# Optimizing a nanobody against a DUF4214 domain-containing protein, one variant at a time

The target is the DUF4214 domain-containing protein from Methylobacterium; the sequence shown may be one domain of it.

Target sequence: MFVPDALDSAVAREYYAILGRTPDATGLQGFEAQVKQAAASGGANGTFQALGNVANAMLNSSEYATTHAGQTTAGFVDSLYVGALGRHADAGGAAFFADQLAHGISKAAVVLEISQSAEAQVHLVGQIENGFHLIG

Starting nanobody (VHH), the first parent sequence: QVQLQESGGGLVQAGGSLRLSCAASGSISKTSMMGWYRQAPGKQREFVAISYFGQKKYAGSVKGRFTISRDNAKNTVYLQMNSLEPEDTAVYYCNVFERLELYWGQGTQVTVSA

In silico complex, binder last:
Amino acid sequence: MFVPDALDSAVAREYYAILGRTPDATGLQGFEAQVKQAAASGGANGTFQALGNVANAMLNSSEYATTHAGQTTAGFVDSLYVGALGRHADAGGAAFFADQLAHGISKAAVVLEISQSAEAQVHLVGQIENGFHLIG
Amino acid sequence: QVQLQESGGGLVQAGGSLRLSCAASGSISKTSMMGWYRQAPGKQREFVAISYFGQKKYAGSVKGRFTISRDNAKNTVYLQMNSLEPEDTAVYYCNVFERLELYWGQGTQVTVSA
């Protein structure tokens, strides 16, 4: 049983949002180290930058490419809602993020907005904050 | 529940500068996306700038002339507009995406005279 601190929980929410699963031991250890270092040196801004880098690593992974081949922009946004919030995107959220992506806002920023929302924190509290078993 | 109030609009000569402010009432997360759109007479509302996670993005037409900034302690977003042109004349609206919902302000008029 792994019991996360707040930064571990933030990374775990990205795993659920992007990959739809609990973290693996090796990935979490590496990502956590990056985020903790960034938080120590850059505070909240450093933390969010590092969490964005973690999101990009997952989005660029072969696992993501294999499981999300042919994904549309709308599908990308909806999959984040399902993974992080347990629900499909409402029309307002879907339209907002489609607009932001069309104007060049990064996919990582969209991940962070959804996965680190208060709703995601509440939805995933049972899976994350009470401890979880690492894959691998 | 989130209410937005723009200020700082007005009349300015081409080449001049204005600073718009948008104050949010209520609690706003540091991770919320806050931005500016504008609507000229007879045109659709168009994207101007957004601040998100310590990063910024601008429409091509304003890049290099406009700067978005944010004061999280005051729940306020700013738009510094330099080198203004008559084509920048519009009602400027701020927005915030908070708790996965989008909120709009009432707008502030910016008029740039030749």
């Amino acid at each position: 049983m792994f019991v996360p601190d707040a930064l571990d929980s933030a990374v775990a929410r990205e795993y659920y949002a992007i990959l739809g699963r609990t973290p693996d031991a090796t990935g979490l250890q590496g990502f956590e180290a990056q985020v903790k270092q960034a938080a120590a040196s850059g505070g909240a801004n450093g933390t969010f930058q590092a969490l964005g880098n973690v999101a990009n690593a997952m989005l660029n992974s072969s696992e993501y490419a294999t499981t999300h081949a042919g994904q549309t922009t709308a599908g990308f946004v909806d999959s984040l809602y399902v993974g992080a919030l347990g629900r499909h995107a409402d029309a307002g959220g879907a339209a907002f993020f489609a607009d932001q992506l069309a104007h060049g806002i990064s996919k990582a920023a969209v991940v962070l907005e959804i996965s680190q929302s208060a709703e995601a924190q509440v939805h995933l509290v049972g899976q994350i904050e009470n401890g979880f078993h690492l894959i691998g | 529940q989130v209410q937005l109030q723009e200020s700082g609009g007005g009349l300015v000569q081409a080449g001049g500068s204005l600073r718009l402010s948008c104050a949010a009432s209520g609690s706003i997360s540091k991770t919320s996306m806050m931005g500016w759109y504008r609507q000229a007479p007879g045109k659709q509302r168009e994207f101007v700038a957004i601040s998100y996670f310590g990063q910024k993005k601008y429409a091509g037409s304003v890049k290099g002339r406009f700067t978005i900034s944010r004061d999280n302690a005051k729940n306020t977003v700013y738009l510094q507009m330099n080198s203004l042109e008559p084509e920048d004349t519009a009602v400027y609206y701020c927005n915030v995406f908070e708790r996965l919902e989008l909120y709009w302000g009432q707008g502030t008029q910016v008029t740039v005279s030749a």

Every structure and every binding effect described here is a computed prediction, not a measurement. Residue numbers simply count along each chain as shown, so they are not a standard antibody numbering scheme.

## 1. M33I with F53L

It would seem that M33I with F53L leaves predicted affinity for the target lower. The parent sequence therefore stays as it is.

M33 is in the binder's CDR1 and F53 in its CDR2. In the parent sequence, M33 sits against the target's F96, F97, A109 and E113, while F53 covers F48, A109, L112 and E113. With the substitutions, I33 keeps F96 and E113 and picks up Q100, but loses F97 and A109. The change at 53 is more drastic: L53 only brushes F48, and its other contacts are gone. A likely reason is that leucine lacks the flat aromatic ring that phenylalanine offers to F48 and its neighbors. The two substitutions came together, so their shares can't be separated.

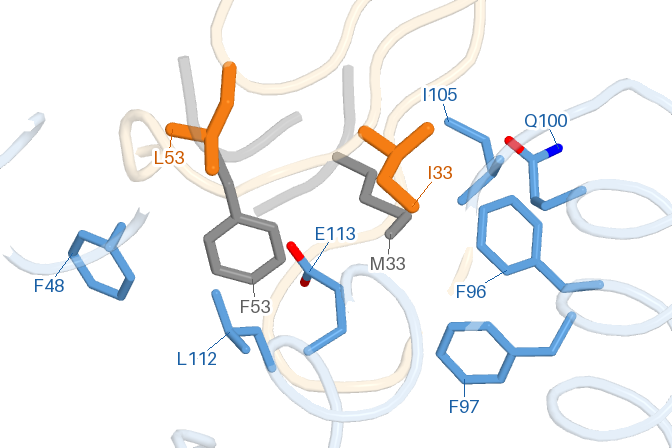
Close-up of M33I and F53L, with the old side chains in gray, the new ones in orange and the target's residues, including F48, F96, Q100 and E113, in blue. Dashes in these pictures mark polar contacts in a single prediction; the description keeps to bonds found in a majority of the models.

## 2. L100S with L102A

Summary: L100S with L102A and predicted binding to the target. Direction: steeply downward. Neither substitution is kept.

Both positions are in the binder's CDR3. L100 rests against the target's L85, S117 and E119, and L102 against F96. In the variant, the model no longer settles on a reliable placement for the binder, so there are no new contacts worth reading. Serine is small and polar, and alanine is a stub next to leucine, so the loop probably gives up too much greasy surface at once. Which of the two losses matters more is not something this variant can tell us.

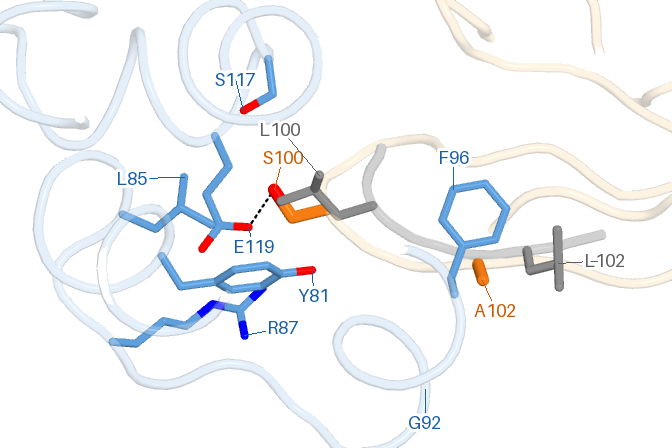
Close-up of L100S and L102A, with the target's L85, F96, S117 and E119 among the residues drawn.

## 3. Y52L

Upon Y52L, the complex with the target is predicted to form far less readily. The parent sequence keeps its tyrosine.

Y52 is in CDR2, where it lies on the target's I105, in a loop, and A109, in a helix. L52 touches the same two residues. The differences show up elsewhere in the binder: M33 trades A109 for Q100, and the binder's F97 loses its contact with E113. Those are modest shifts for such a large predicted drop, and the contacts at position 52 itself don't explain it.

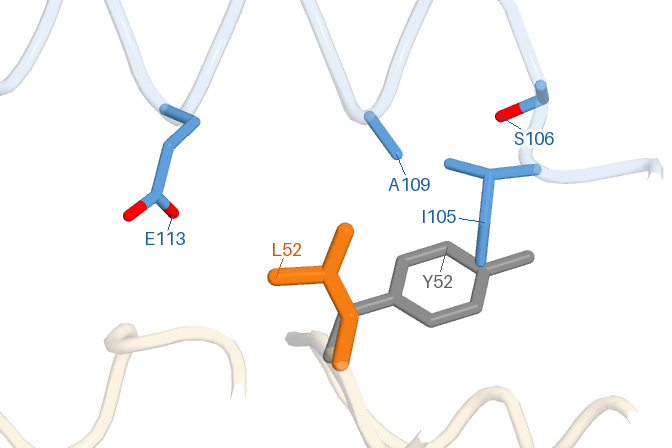
Close-up of Y52L, with the target's I105, S106, A109 and E113.

## 4. Q55E

It would seem that Q55E leaves predicted affinity for the target about where it was. With no gain, it isn't carried forward.

Q55 is in CDR2 and has no steady contact with the target in the parent sequence. E55 does little more, just grazing I105 and S106 in the target's loop. Y52 also picks up a contact with E113. The substitution swaps a neutral side chain for an acidic one of similar size, and since neither holds the target firmly in this background, a flat result is reasonable.

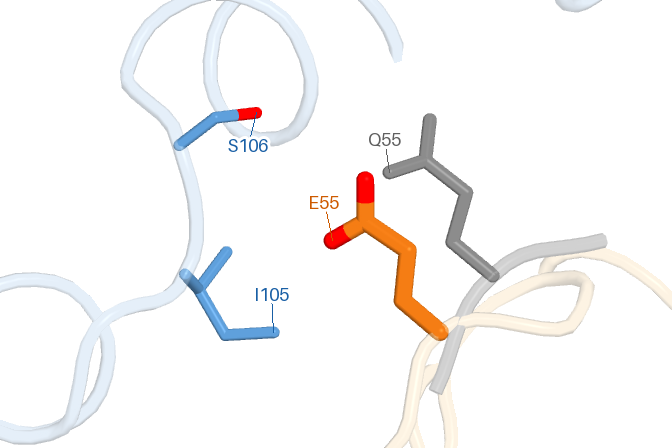
Close-up of Q55E beside the target's I105 and S106.

## 5. L100H

Summary: L100H and predicted binding to the target. Direction: steeply downward. L100 stays.

This is position 100 in CDR3 again, now changed on its own. L100 sits against the target's L85, S117 and E119. H100 still reaches L85 and E119, and it adds hydrogen bonds to S117 and E119. On paper that looks like a richer set of contacts, yet the prediction falls a long way. One plausible reading is that histidine, being more polar, is a poorer partner for the greasy L85, and that the new hydrogen bonds don't make up for it. Counting hydrogen bonds would have been misleading here.

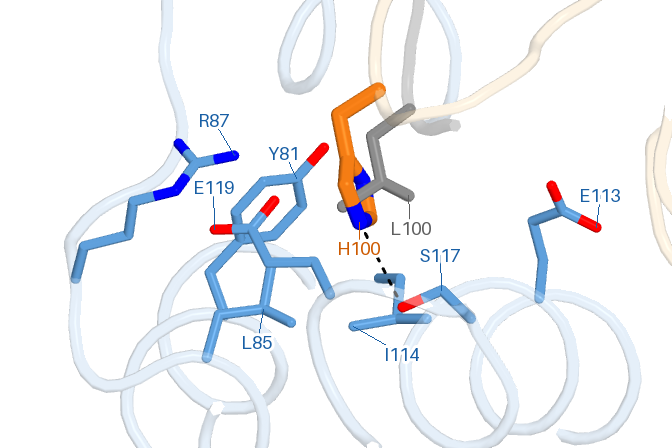
Close-up of L100H, with the target's L85, S117 and E119 among the residues drawn.

## 6. M33F with Q55E

Upon M33F with Q55E, the complex with the target is predicted to form more readily. Both substitutions are carried forward, and this variant becomes the parent sequence.

M33, in CDR1, contacts the target's F96, F97, A109 and E113. F33 keeps F96 and E113, gives up F97 and A109, and gains Q100 and I105. In CDR2, E55 now makes a hydrogen bond to S106, where Q55 had no steady contact. Q55E alone was predicted to be neutral, which points toward M33F, perhaps because an aromatic ring suits the target's F96. Still, E55 had no such hydrogen bond when tested alone, so the two may be working together.

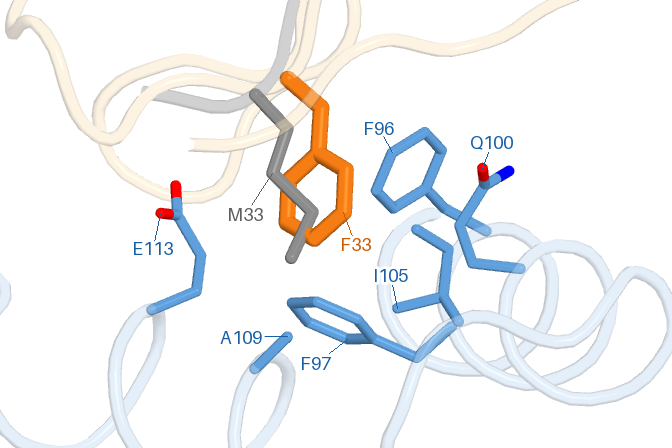
Close-up of M33F, with the target's F96, Q100, I105 and E113 among the residues drawn.

## 7. Y52L, in the new background

It would seem that Y52L leaves predicted affinity for the target lower here too, though the drop is less severe than in the original background. Y52 is retained.

In the current parent sequence, Y52 packs against the target's A109 and also makes a hydrogen bond to that residue's backbone. L52 contacts I105 and A109 but can't form the hydrogen bond, because its side chain is purely hydrocarbon. E55 gains a contact with I105. The lost hydrogen bond may account for the drop in this background, but it can't explain the earlier Y52L result, where the parent sequence showed no such bond.

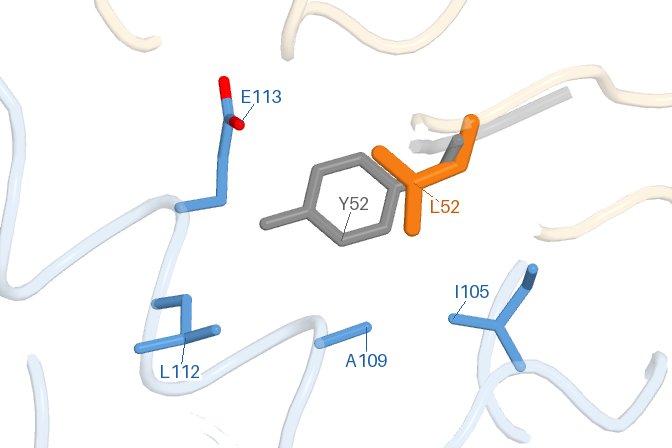
Close-up of Y52L in the background carrying F33 and E55, with the target's I105, A109, L112 and E113.

## 8. S32G with Y52D

Summary: S32G with Y52D and predicted binding to the target. Direction: downward. Both original residues stay.

S32, in CDR1, only skims the target's E113, and G32 does the same, so little changes there. At position 52 in CDR2, the hydrogen bond to the backbone of A109 disappears, and D52 is left lightly touching I105 and A109. F33 gains a contact with A109. A short, charged aspartate is probably a poor match for two nonpolar residues. That makes Y52D the more obvious suspect, but the pair was only tested together.

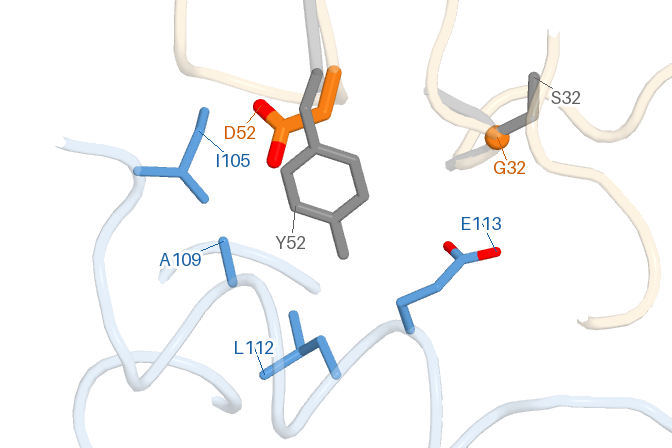
Close-up of S32G and Y52D, with the target's I105, A109, L112 and E113.

## 9. S32H

Upon S32H, the complex with the target is predicted to form more readily. H32 is carried forward, alongside F33 and E55.

The parent sequence has a small serine here, only just meeting the target's E113. H32 instead lies against F48, a helix residue. Since histidine has an aromatic ring, it is reasonable to think that it pairs better with phenylalanine than serine could. The neighbors adjust too. F33 and F53 each gain A109, and Y52 gains I105, while T31 lets go of F48 and I50 lets go of Q100. In effect, H32 takes over the place on F48 that T31 had.

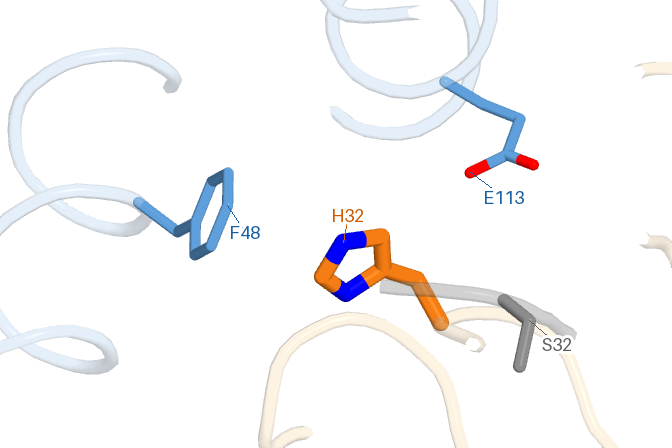
Close-up of S32H beside the target's F48 and E113.

## 10. F97M with L102P

It would seem that F97M with L102P leaves predicted affinity for the target about where it was. The parent sequence is unchanged.

Both positions are in CDR3. The binder's F97 touches the target's F96, F97 and E113, and M97 reaches the same three. L102 sits on F96, and P102 keeps that contact while adding G92. Nearby, L100 gains the target's F97 and E113 but loses E119. The replacements are still largely nonpolar, which may be why the pair is tolerated. A small gain at one position could also be hiding a small loss at the other.

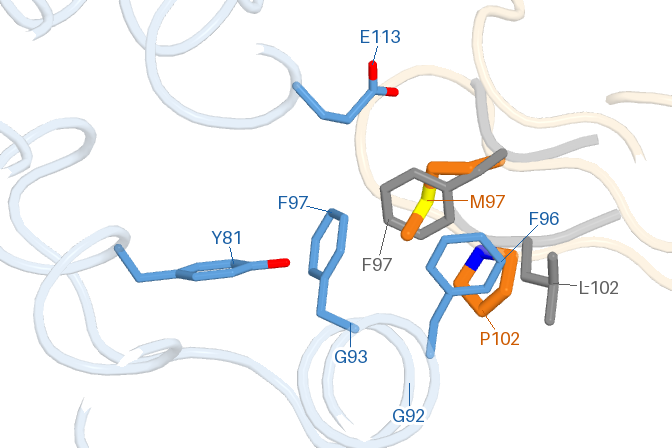
Close-up of F97M and L102P, with the target's G92, F96, F97 and E113 among the residues drawn.

## 11. Y52L with K56I

Summary: Y52L with K56I and predicted binding to the target. Direction: upward. Both are carried forward, so the parent sequence now has H32, F33, L52, E55 and I56.

Y52 lies on the target's I105 and A109 in this background, with no hydrogen bond to lose. L52 keeps both contacts and adds E113. K56, also in CDR2, has no steady contact with the target, and neither does I56. Next door, E55 now makes hydrogen bonds to both the side chain and the backbone of S106. In exchange, F33 gives up I105, A109 and E113. The stronger hold on S106 may be what helps. Y52L was predicted to hurt twice before, so its effect seems to depend on context, but whether H32 or I56 makes the difference is unresolved.

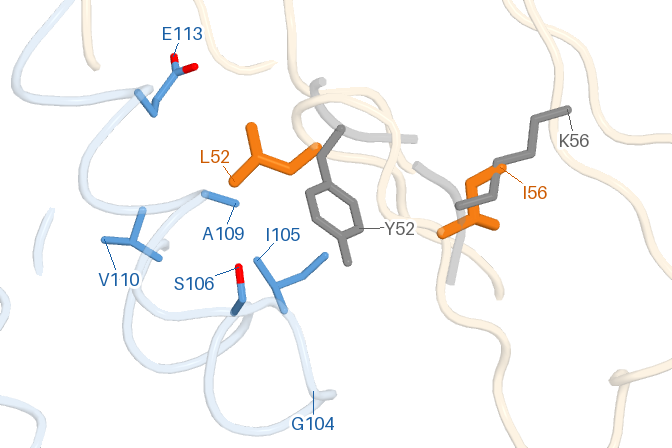
Close-up of Y52L and K56I, with the target's I105, S106, A109 and E113 among the residues drawn.

## 12. F53Y

Upon F53Y, the complex with the target is predicted to form about as readily as before. The parent sequence keeps F53.

F53, in CDR2, covers the target's F48, L112 and E113, and Y53 covers exactly the same residues. Tyrosine is essentially phenylalanine with a hydroxyl group added. The aromatic ring is preserved and the hydroxyl finds no new partner, which fits a neutral prediction.

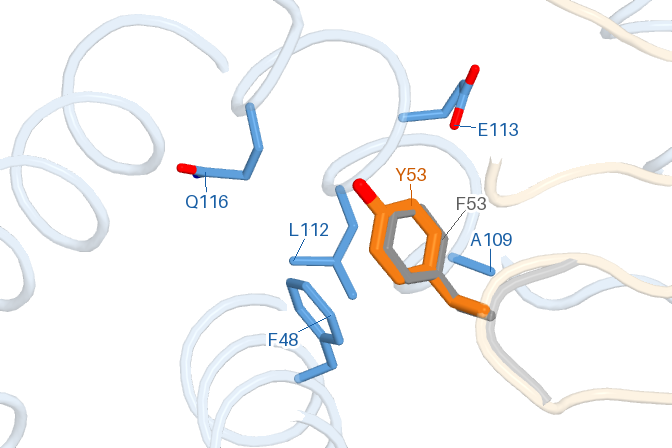
Close-up of F53Y, with the target's F48, L112 and E113 among the residues drawn.

## 13. L52Q with L100Y

It would seem that L52Q with L100Y leaves predicted affinity for the target much lower. Both leucines stay.

L52 contacts the target's I105, A109 and E113 from CDR2, while L100 contacts L85, S117 and E119 from CDR3. The variant has no dependable predicted placement, so its own contacts can't be interpreted. Glutamine is polar where L52 meets the nonpolar I105 and A109, which may contribute. L100Y changes a second contact site at the same time, so the blame can't be assigned.

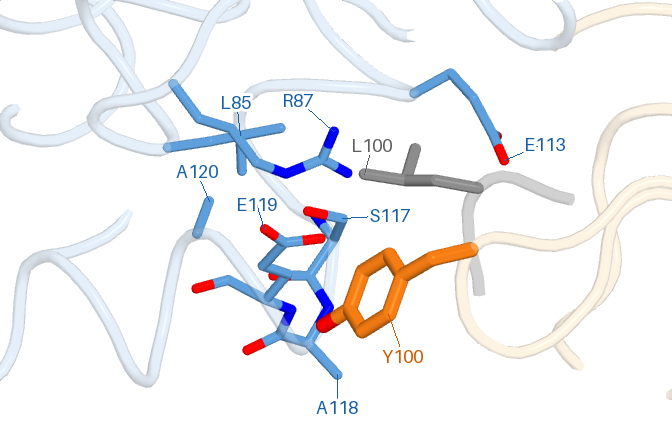
Close-up of L100Y, with the variant laid onto the earlier design's pose, near the target's L85, S117 and E119.

## 14. F97Y with L100Y

Summary: F97Y with L100Y and predicted binding to the target. Direction: downward. The parent sequence is unchanged.

In CDR3, Y97 holds the same target residues as the binder's F97 did: F96, F97 and E113. Y100 keeps L85, S117 and E119, and gains Y81 plus a hydrogen bond to S117. Nothing is lost on the contact list, yet the prediction is worse, so the contacts don't explain the result. As with L100H, extra polar contacts at position 100 do not bring a predicted gain.

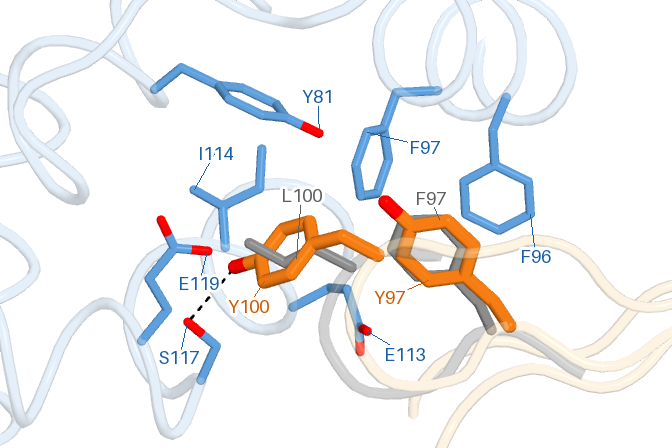
Close-up of F97Y and L100Y, with the target's Y81, F96, S117 and E119 among the residues drawn.

## 15. I50Y with L100W

Upon I50Y with L100W, the complex with the target is predicted to form far less readily. I50 and L100 both remain.

I50, in CDR2, sits against the target's Q100 and I105. Y50 keeps Q100, loses I105, and gains H103 and a hydrogen bond to D99. In CDR3, W100 spreads over Y81, L85, F97, I114 and S117, with a hydrogen bond to E119. Both new side chains are much larger than the old ones, and fitting them in may cost more than the added contacts return. The variant doesn't show which one does the damage.

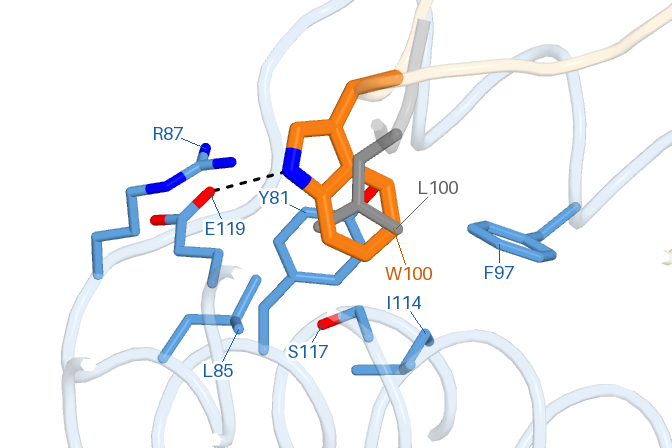
Close-up of L100W, with the target's Y81, L85, I114 and E119 among the residues drawn.

## 16. L52E with L102H

It would seem that L52E with L102H leaves predicted affinity for the target much lower. Neither is kept.

L52 touches the target's I105, A109 and E113, and L102 touches F96. With both replaced, the model again fails to place the binder with any certainty. Glutamate at position 52 would put a negative charge close to the target's own acidic E113, and that repulsion is a sensible suspect. L102H may add to the loss, but it was never tested separately.

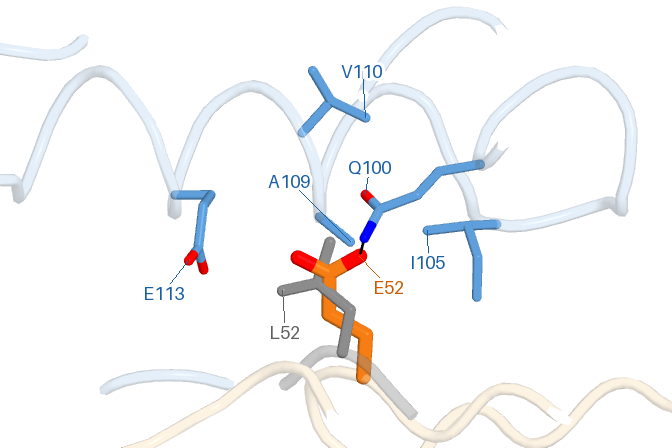
Close-up of L52E, with the target's I105, A109 and E113 among the residues drawn.

## 17. F33L with E55I

Summary: F33L with E55I and predicted binding to the target. Direction: steeply downward. F33 and E55 stay.

In the parent sequence, F33 contacts the target's F96 and Q100, while E55 hydrogen-bonds to the side chain and backbone of S106. The variant has no trustworthy predicted pose. Isoleucine cannot make E55's side-chain hydrogen bonds, so losing the grip on S106 is a likely part of the problem. F33L also removes an aromatic ring facing F96, and the two effects can't be told apart.

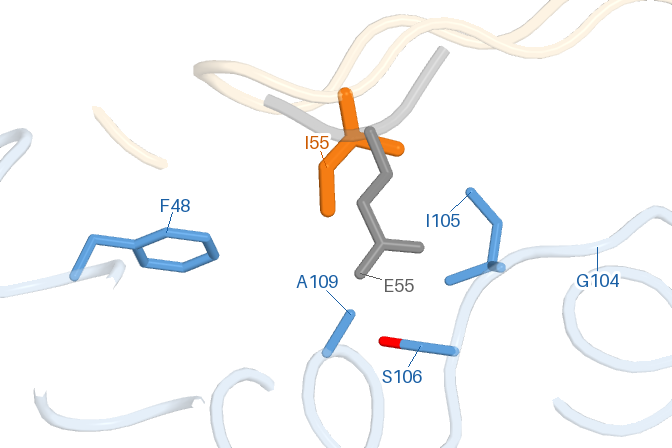
Close-up of E55I, with the target's I105, S106 and A109 among the residues drawn.

## The final design

The best design overall is the variant from trial 11, with S32H, M33F, Y52L, Q55E and K56I relative to the start. Its predicted binding is far better than the starting nanobody's, and its modelled interface is confident.

Final sequence: QVQLQESGGGLVQAGGSLRLSCAASGSISKTHFMGWYRQAPGKQREFVAISLFGEIKYAGSVKGRFTISRDNAKNTVYLQMNSLEPEDTAVYYCNVFERLELYWGQGTQVTVSA

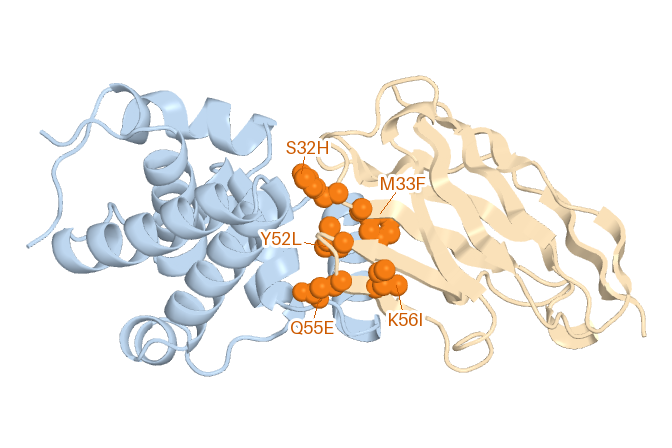
The whole final complex, with the target in pale blue, the binder in pale orange, and the side chains that differ from the start shown as orange spheres.

## What this target wants from a binder

The predictions favor a mostly greasy, partly aromatic surface with a well-placed polar contact at its edge.

In CDR1, they favor an aromatic residue at 33, facing the target's F96, and histidine at 32, lying on F48. The evidence for H32 is cleaner, because it was tested alone.

In CDR2, position 53 does well with an aromatic ring, and phenylalanine and tyrosine look equivalent. Glutamate at 55 is worth having when it can hydrogen-bond to S106, but it did nothing by itself in the original background. Position 52 depends on its surroundings: leucine is favored only in the later background and alongside K56I. Polar or acidic replacements there always came with a predicted loss, though never as single changes.

In CDR3, keep leucine at 100. Serine, histidine, tyrosine and tryptophan all came with a predicted loss, and histidine did so alone, even with new hydrogen bonds. Positions 97 and 102 seem to accept other nonpolar side chains, at least as the pair F97M and L102P.

Avoid placing acidic groups near E113, and don't trade a snug nonpolar contact for a longer contact list. Y37, F47 and K57 also touch the target in the final model, but they were never varied, so their importance remains open.